Scientist: The target is a bacterial polymerase nucleotidyl transferase domain-containing protein, possibly just one domain of it.

Target sequence: MDRPDPITILRQSEHALRERGVLHAALFGSVARGDNHPGSDIDIMVEIDPDARITVFDYVELKEYISNLFEGPVDVVNRDGLKSYVAPAATADAVYAF

Starting minibinder, 91 residues: MTLYEEFAIRLTALLSDVEAAIDMTPEDAITTLKTTHAKLSAMLRYLHAYLRANPGSADAKRIIRAFKSLRRWAAKLIIKHERRYERLLNQ

Backbone model:
């Protein structure tokens, strides 16, 4: 296999992500639905452990870390920030790595 | 407003600029990311001067680390988009 798929990469990164305050991580969007194309972004949803008390400074470093796991553009969103119409759709299609 | 609070606001805005580039064409993304990288560099120069004047500032050290992280990410995205743009020109 030439390269692990995005969900495998996330699963392999569980310990590192938990150390950075991630409680759960999932793929969502077109990649999770299987309707992506070669230029599609990889959409990652994270659920932040509230007891980790991460700041925006920590969050930037977390985003960079996740971005470095993949080739091409990655969009990382915080599940707790999804208060609008997006949260139900993102949750419904999500493929959880952990 | 504390140094920490001020730079949290600034970091949030700069992060938003980097994230906006993800959805742009390669040419527009490169322009936006280079502008953001320059702003990060300027703010890091200020923060390093602040740390020299305030060598015990844990806040300045923490802020510098995060600003460097975002600058590294912006630089990598510039390279990724430059390579995508070159591939498009060759098709």
């Amino acid at each position: 296999m030439d390269r692990p798929d995005p969900i495998t990469i996330l699963r392999q990164s569980e310990h590192a992500l938990r150390e950075r305050g991630v409680l759960h991580a999932a793929l969502f969007g077109s990649v999770a639905r299987g309707d992506n194309h070669p230029g599609s972004d990889i959409d990652i949803m994270v659920e932040i452990d509230p007891d980790a008390r991460i700041t925006v400074f920590d969050y930037v470093e977390l985003k960079e870390y996740i971005s470095n796991l993949f080739e091409g553009p990655v969009d990382v969103v915080n599940r707790d920030g999804l208060k609008s119409y997006v949260a139900p759709a993102a949750t419904a299609d999500a493929v959880y790595a952990f | 407003m504390t140094l920490y609070e001020e730079f949290a606001i600034r970091l949030t805005a700069l992060l938003s600029d980097v994230e906006a580039a993800i959805d742009m064409t390669p040419e527009d993304a490169i322009t936006t990311l280079k502008t953001t990288h320059a702003k990060l560099s300027a703010m890091l120069r200020y923060l390093h001067a602040y740390l020299r004047a305030n060598p015990g500032s844990a806040d300045a050290k923490r802020i510098i680390r995060a600003f460097k992280s975002l600058r590294r990410w912006a630089a990598k995205l510039i390279i990724k988009h430059e390579r995508r743009y070159e591939r498009l020109l060759n098709q």

What is the site like?

Colleague: A helical stretch of the target offers a hydrophobic patch, Val56, Phe57, Tyr59 and Val60, bordered by charged Asp58, Glu61, Lys63 and Glu64. Neighbouring strands and loops carry Asp41, Asp43 and Asp75. The binder presents helices 1 and 3. All structures and outcomes here are computed, with no experimental confirmation.

Scientist: Compare each variant with the parent sequence, meaning the best binder so far. How does Leu15Phe alter recognition of the target?

Colleague: Predicted recognition worsens sharply. On binder helix 1, both side chains lie against target Tyr59, Val60 and Lys63, so the contacts alone don't explain it. The rigid ring may be too bulky there.

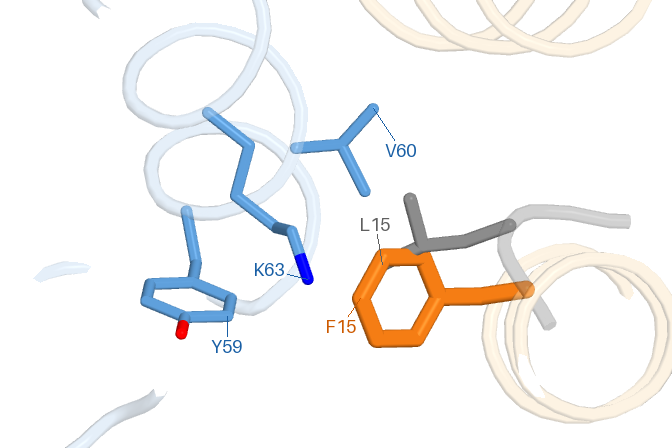
Leu15Phe beside target Tyr59, Val60 and Lys63, with the old side chain gray, the new one orange and target residues blue. Only one of the repeated predictions is pictured each time, with dashes for its possible hydrogen bonds; the discussion ignores those that don't recur across predictions.

Scientist: What's the verdict on Arg65His?

Colleague: Neutral, with predicted binding about unchanged. On helix 3, arginine forms a salt bridge with target Glu61. Histidine hydrogen-bonds to it instead, which seems an adequate substitute, although binder Arg62 loses its hydrogen bond to the target's Phe57 backbone. The parent sequence keeps arginine.

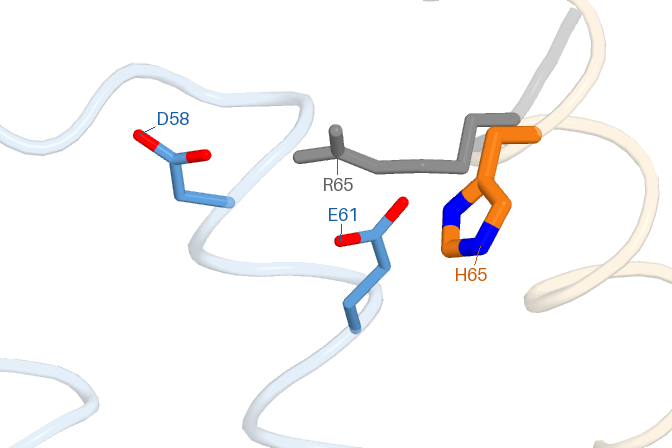
Arg65His with target Asp58 and Glu61.

Scientist: Is the Phe67Leu variant going to bind better or worse?

Colleague: Worse, by prediction. This helix 3 phenylalanine only grazes target Phe57, and leucine makes no consistent contact. So little changes at the interface that the ring may matter more for supporting the binder's own fold.

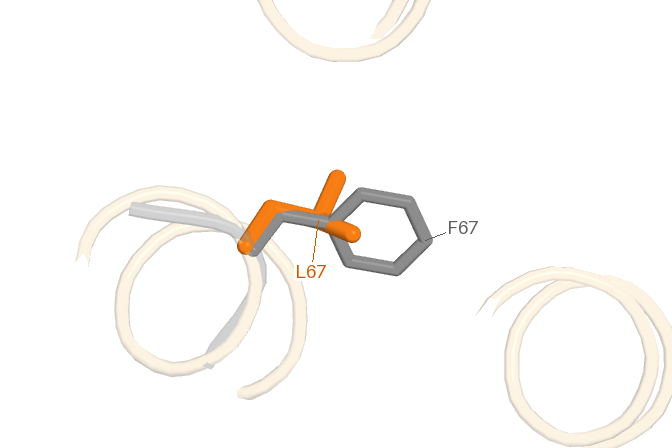
Phe67Leu, with the old binder overlaid on the new pose and no target residue near enough to draw.

Scientist: How does Leu70Tyr affect the interaction?

Colleague: The modelled interaction is greatly diminished. Leucine on helix 3 rests against target Val60, and tyrosine also reaches target Lys63. Some contacts form elsewhere, but binder Leu11 and Leu15 both lose target Val60, and Leu15 loses target Lys63 too. The larger ring probably displaces helix 1 from the patch.

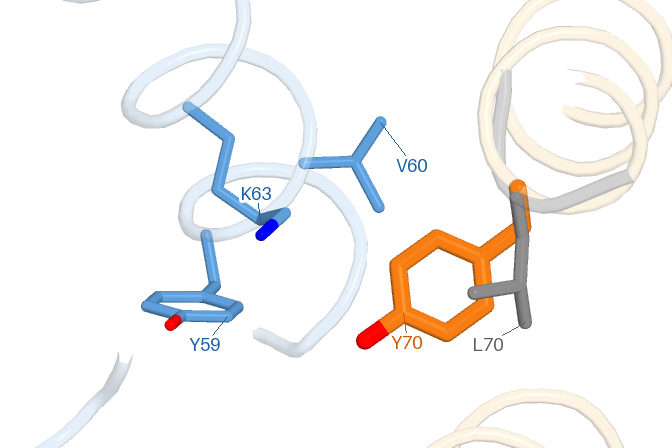
Leu70Tyr with target Tyr59, Val60 and Lys63, the old binder overlaid on the new pose.

Scientist: Rate Ser69Ala/Lys80Arg as positive, negative or null for affinity.

Colleague: Positive, as predicted, and this becomes the parent sequence. Both sit on helix 3. Binder position 69 trades a hydrogen bond to target Glu64 for packing against Glu61 and Glu64. Position 80 gives up its contact and backbone hydrogen bond with target Gly72 and leans on Pro73. The edits arrive together, so this comparison credits neither alone.

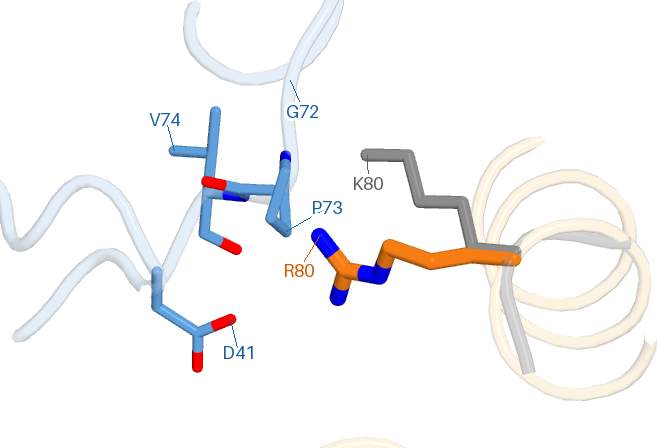
Lys80Arg with target Asp41, Gly72, Pro73 and Val74, the old binder overlaid on the new pose.

Scientist: What does Ile22Arg do to recognition?

Colleague: Predicted recognition improves, and the edit is carried forward. Isoleucine on helix 1 touches only target Asp75. Arginine lies along target Phe28, Asp75 and Val77 and forms salt bridges with Asp43 and Asp75, so its length and charge appear to suit this acidic area. Binder Leu77 also gains contact with target Asp75, and binder Arg80 hydrogen-bonds to the target's Ile42 backbone.

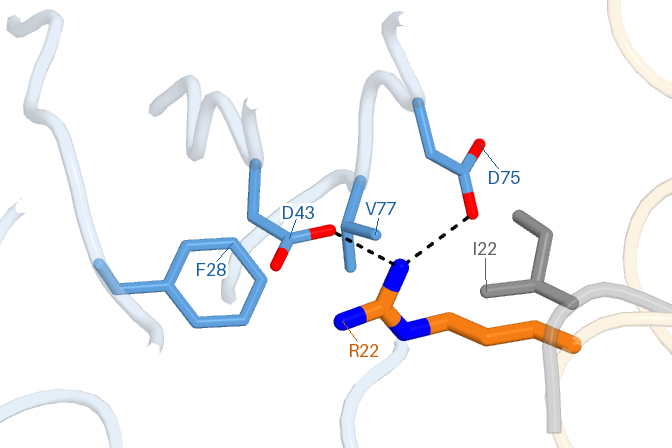
Ile22Arg with target Phe28, Asp43, Asp75 and Val77, the old binder overlaid on the new pose.

Scientist: And the verdict on Glu19Trp?

Colleague: Unfavourable, with far weaker binding expected. The helix 1 glutamate pairs with target Lys63. Tryptophan exchanges that salt bridge for contact with target Val77, while binder Arg22 loses target Phe28 and Val77. The edit probably both removes a useful charge and crowds a neighbour.

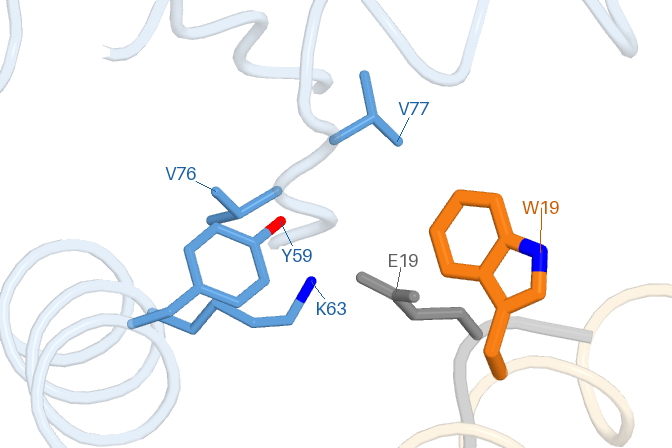
Glu19Trp with target Tyr59, Lys63, Val76 and Val77.

Scientist: Will the Arg80Lys variant bind better or worse?

Colleague: Worse, the prediction says. In this parent sequence, binder Arg80 touches target Asp41, Pro73 and Asp75, bonds to the Ile42 backbone and pairs with Asp43. Lysine engages only Asp41, and binder Arg22 loses its bridge to target Asp43. Charge alone seems insufficient: arginine's broad guanidinium group can serve several partners at once.

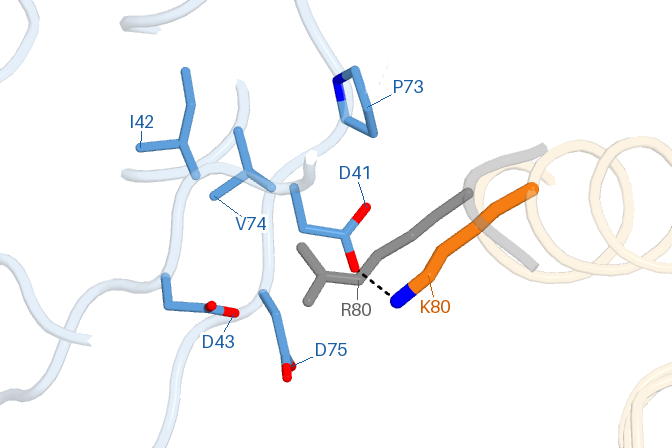
Arg80Lys with target Asp41, Ile42, Asp43, Pro73, Val74 and Asp75.

Scientist: Tell me how Lys76Ile alters the interaction.

Colleague: The computed interaction is diminished. Lysine on helix 3 hydrogen-bonds to target Asn68, whereas isoleucine sits against target Pro73, and several contacts shift elsewhere. A flexible polar side chain may fit this edge better than a branched hydrophobic one.

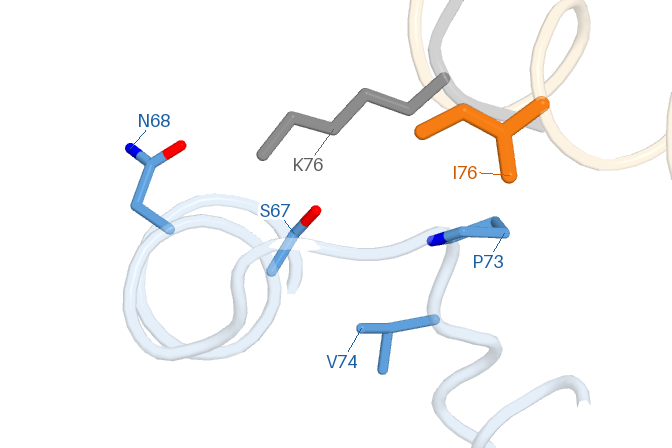
Lys76Ile with target Ser67, Asn68, Pro73 and Val74.

Scientist: How would you rate Arg65Phe for affinity?

Colleague: Negative, going by the prediction. Phenylalanine still touches target Glu61 but offers neither arginine's salt bridge nor histidine's hydrogen bond. Together, these variants suggest that Glu61 needs a polar partner here.

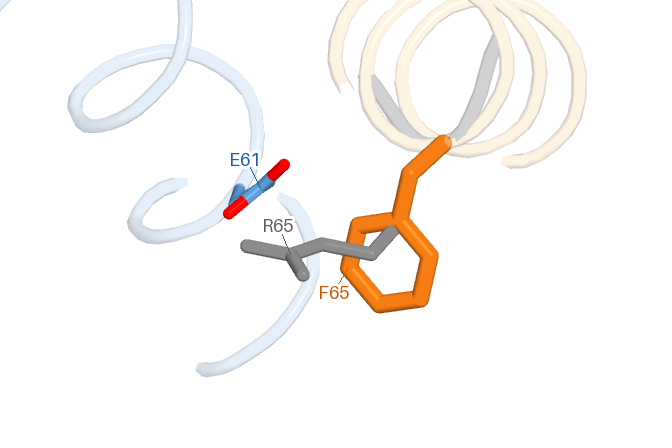
Arg65Phe with target Glu61.

Scientist: How does Arg83Met change recognition?

Colleague: Modelled recognition worsens. Arginine, late in helix 3, rests on target Pro73, while methionine finds no lasting contact. Binder Arg80 gains polar contacts, but binder Arg22, Ala69 and Leu77 each lose some packing. Arg83 may help keep this end of the helix seated.

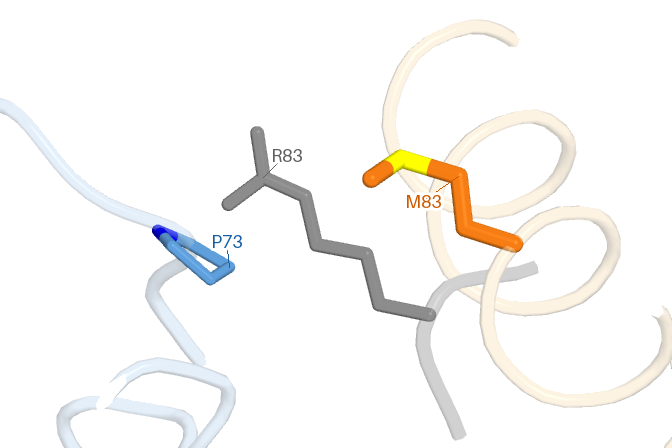
Arg83Met with target Pro73.

Scientist: What's your verdict on Arg22Phe?

Colleague: Unfavourable, with weaker predicted binding. Like the earlier isoleucine, phenylalanine touches only target Asp75. Both salt bridges disappear, and binder Arg80 loses its links to target Ile42 and Asp43. This suggests that hydrophobic bulk cannot replace the positive charge.

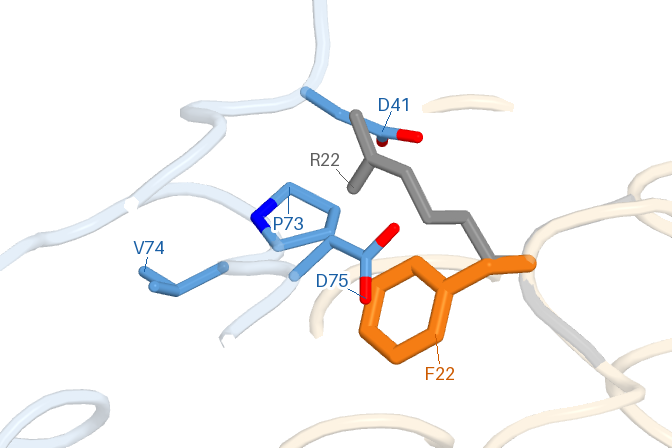
Arg22Phe with target Asp41, Pro73, Val74 and Asp75, the old binder overlaid on the new pose.

Scientist: Is Trp73Tyr going to bind better or worse?

Colleague: Better, by prediction, so it joins the parent sequence. On helix 3, either ring lies against target Lys63 and Ser67. Tryptophan merely touches target Asp75 and Val76, whereas tyrosine hydrogen-bonds to Asp75 and the Val76 backbone. Its hydroxyl can both donate and accept, which plausibly outweighs the lost bond between binder Lys76 and target Asn68.

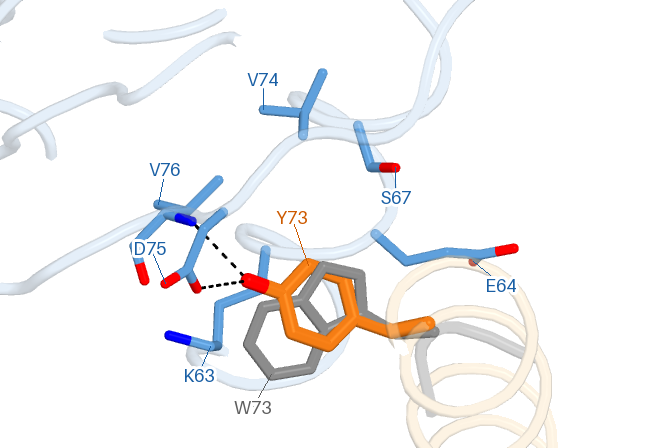
Trp73Tyr with target Lys63, Glu64, Ser67, Val74, Asp75 and Val76.

Scientist: What does Tyr4Arg do to the interaction?

Colleague: It leaves the modelled interaction essentially unaltered, and tyrosine stays. Both side chains, early in helix 1, contact target Phe57. Arginine's long stem and flat tip can probably stand in for the ring.

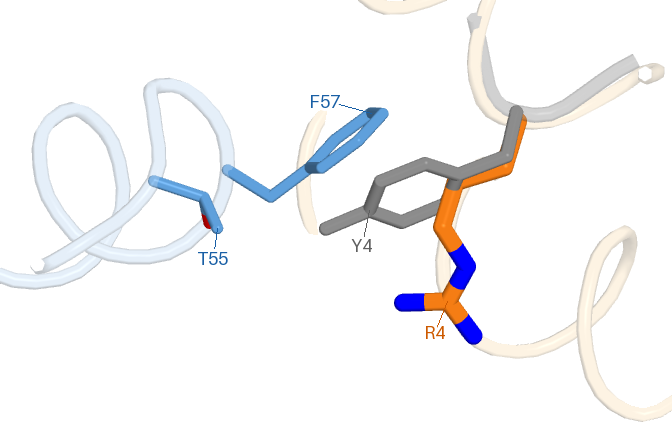
Tyr4Arg with target Thr55 and Phe57.

Scientist: Rate Ala66Gly for affinity.

Colleague: Null, most likely, with little predicted change, so alanine stays. On helix 3 it touches target Phe57 and makes a backbone hydrogen bond with target Glu61. Glycine only brushes that surface, but binder Ala69 gains contact with target Val60, perhaps compensating.

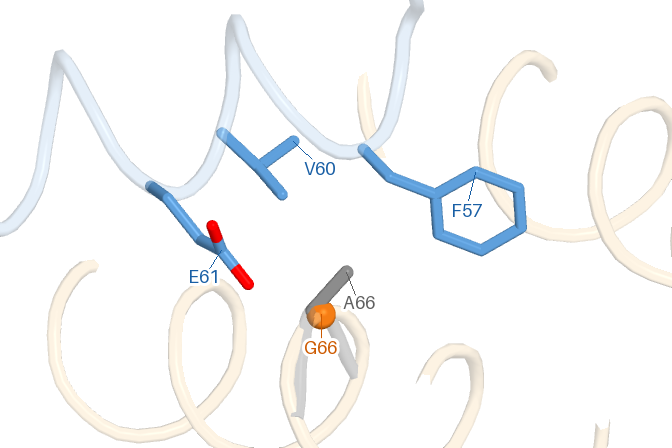
Ala66Gly with target Phe57, Val60 and Glu61.

Scientist: How does Leu11Tyr/Arg83Trp alter recognition?

Colleague: Predicted recognition worsens greatly. In the parent sequence, Leu11 on helix 1 nestles among target Val56, Phe57 and Val60, and binder Arg83 meets target Pro73. The variant cannot be placed reliably on the target, so its contacts are unknown. Crowding is plausible, but neither edit can be blamed alone.

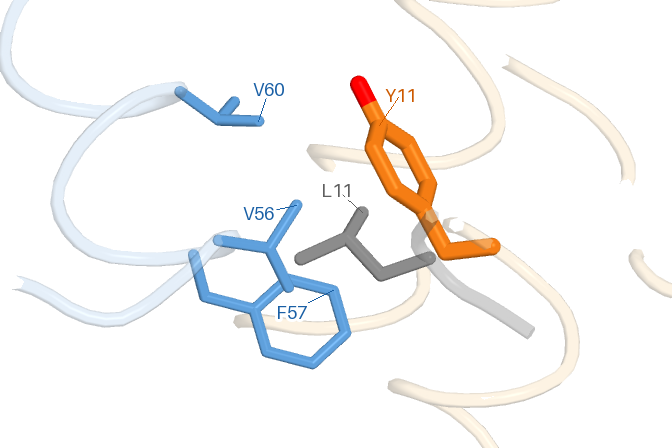
Leu11Tyr with target Val56, Phe57 and Val60.

Scientist: Which design ranks highest overall?

Colleague: The one carrying Ile22Arg/Ser69Ala/Trp73Tyr/Lys80Arg. It is predicted to bind far better than the start, with a confidently modelled interface.

Final sequence: MTLYEEFAIRLTALLSDVEAARDMTPEDAITTLKTTHAKLSAMLRYLHAYLRANPGSADAKRIIRAFKALRRYAAKLIIRHERRYERLLNQ

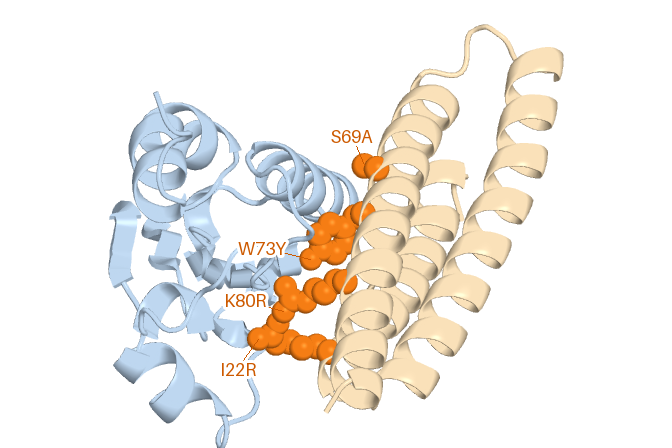
The final complex, with the target pale blue, the binder pale orange and side chains that differ from the start as orange spheres.

Scientist: So what does this target want from a binder?

Colleague: The predictions favour leucines at binder positions 11, 15 and 70 over the hydrophobic patch around target Val60. Around them they favour polar partners: binder Glu19 for target Lys63, and arginine or histidine at binder position 65 for target Glu61. The target's acidic area around Asp43 and Asp75 is best served by binder Arg22, Arg80 and the hydrogen-bonding Tyr73, with Lys76 and Arg83 retained nearby. Binder positions 4 and 66 tolerate the edits tried, while Ala69's own contribution is unresolved.

They argue against larger rings at binder positions 15 and 70, leucine in place of Phe67, lysine at 80, and hydrophobic replacements for the charged residues at 19, 22, 65, 76 and 83.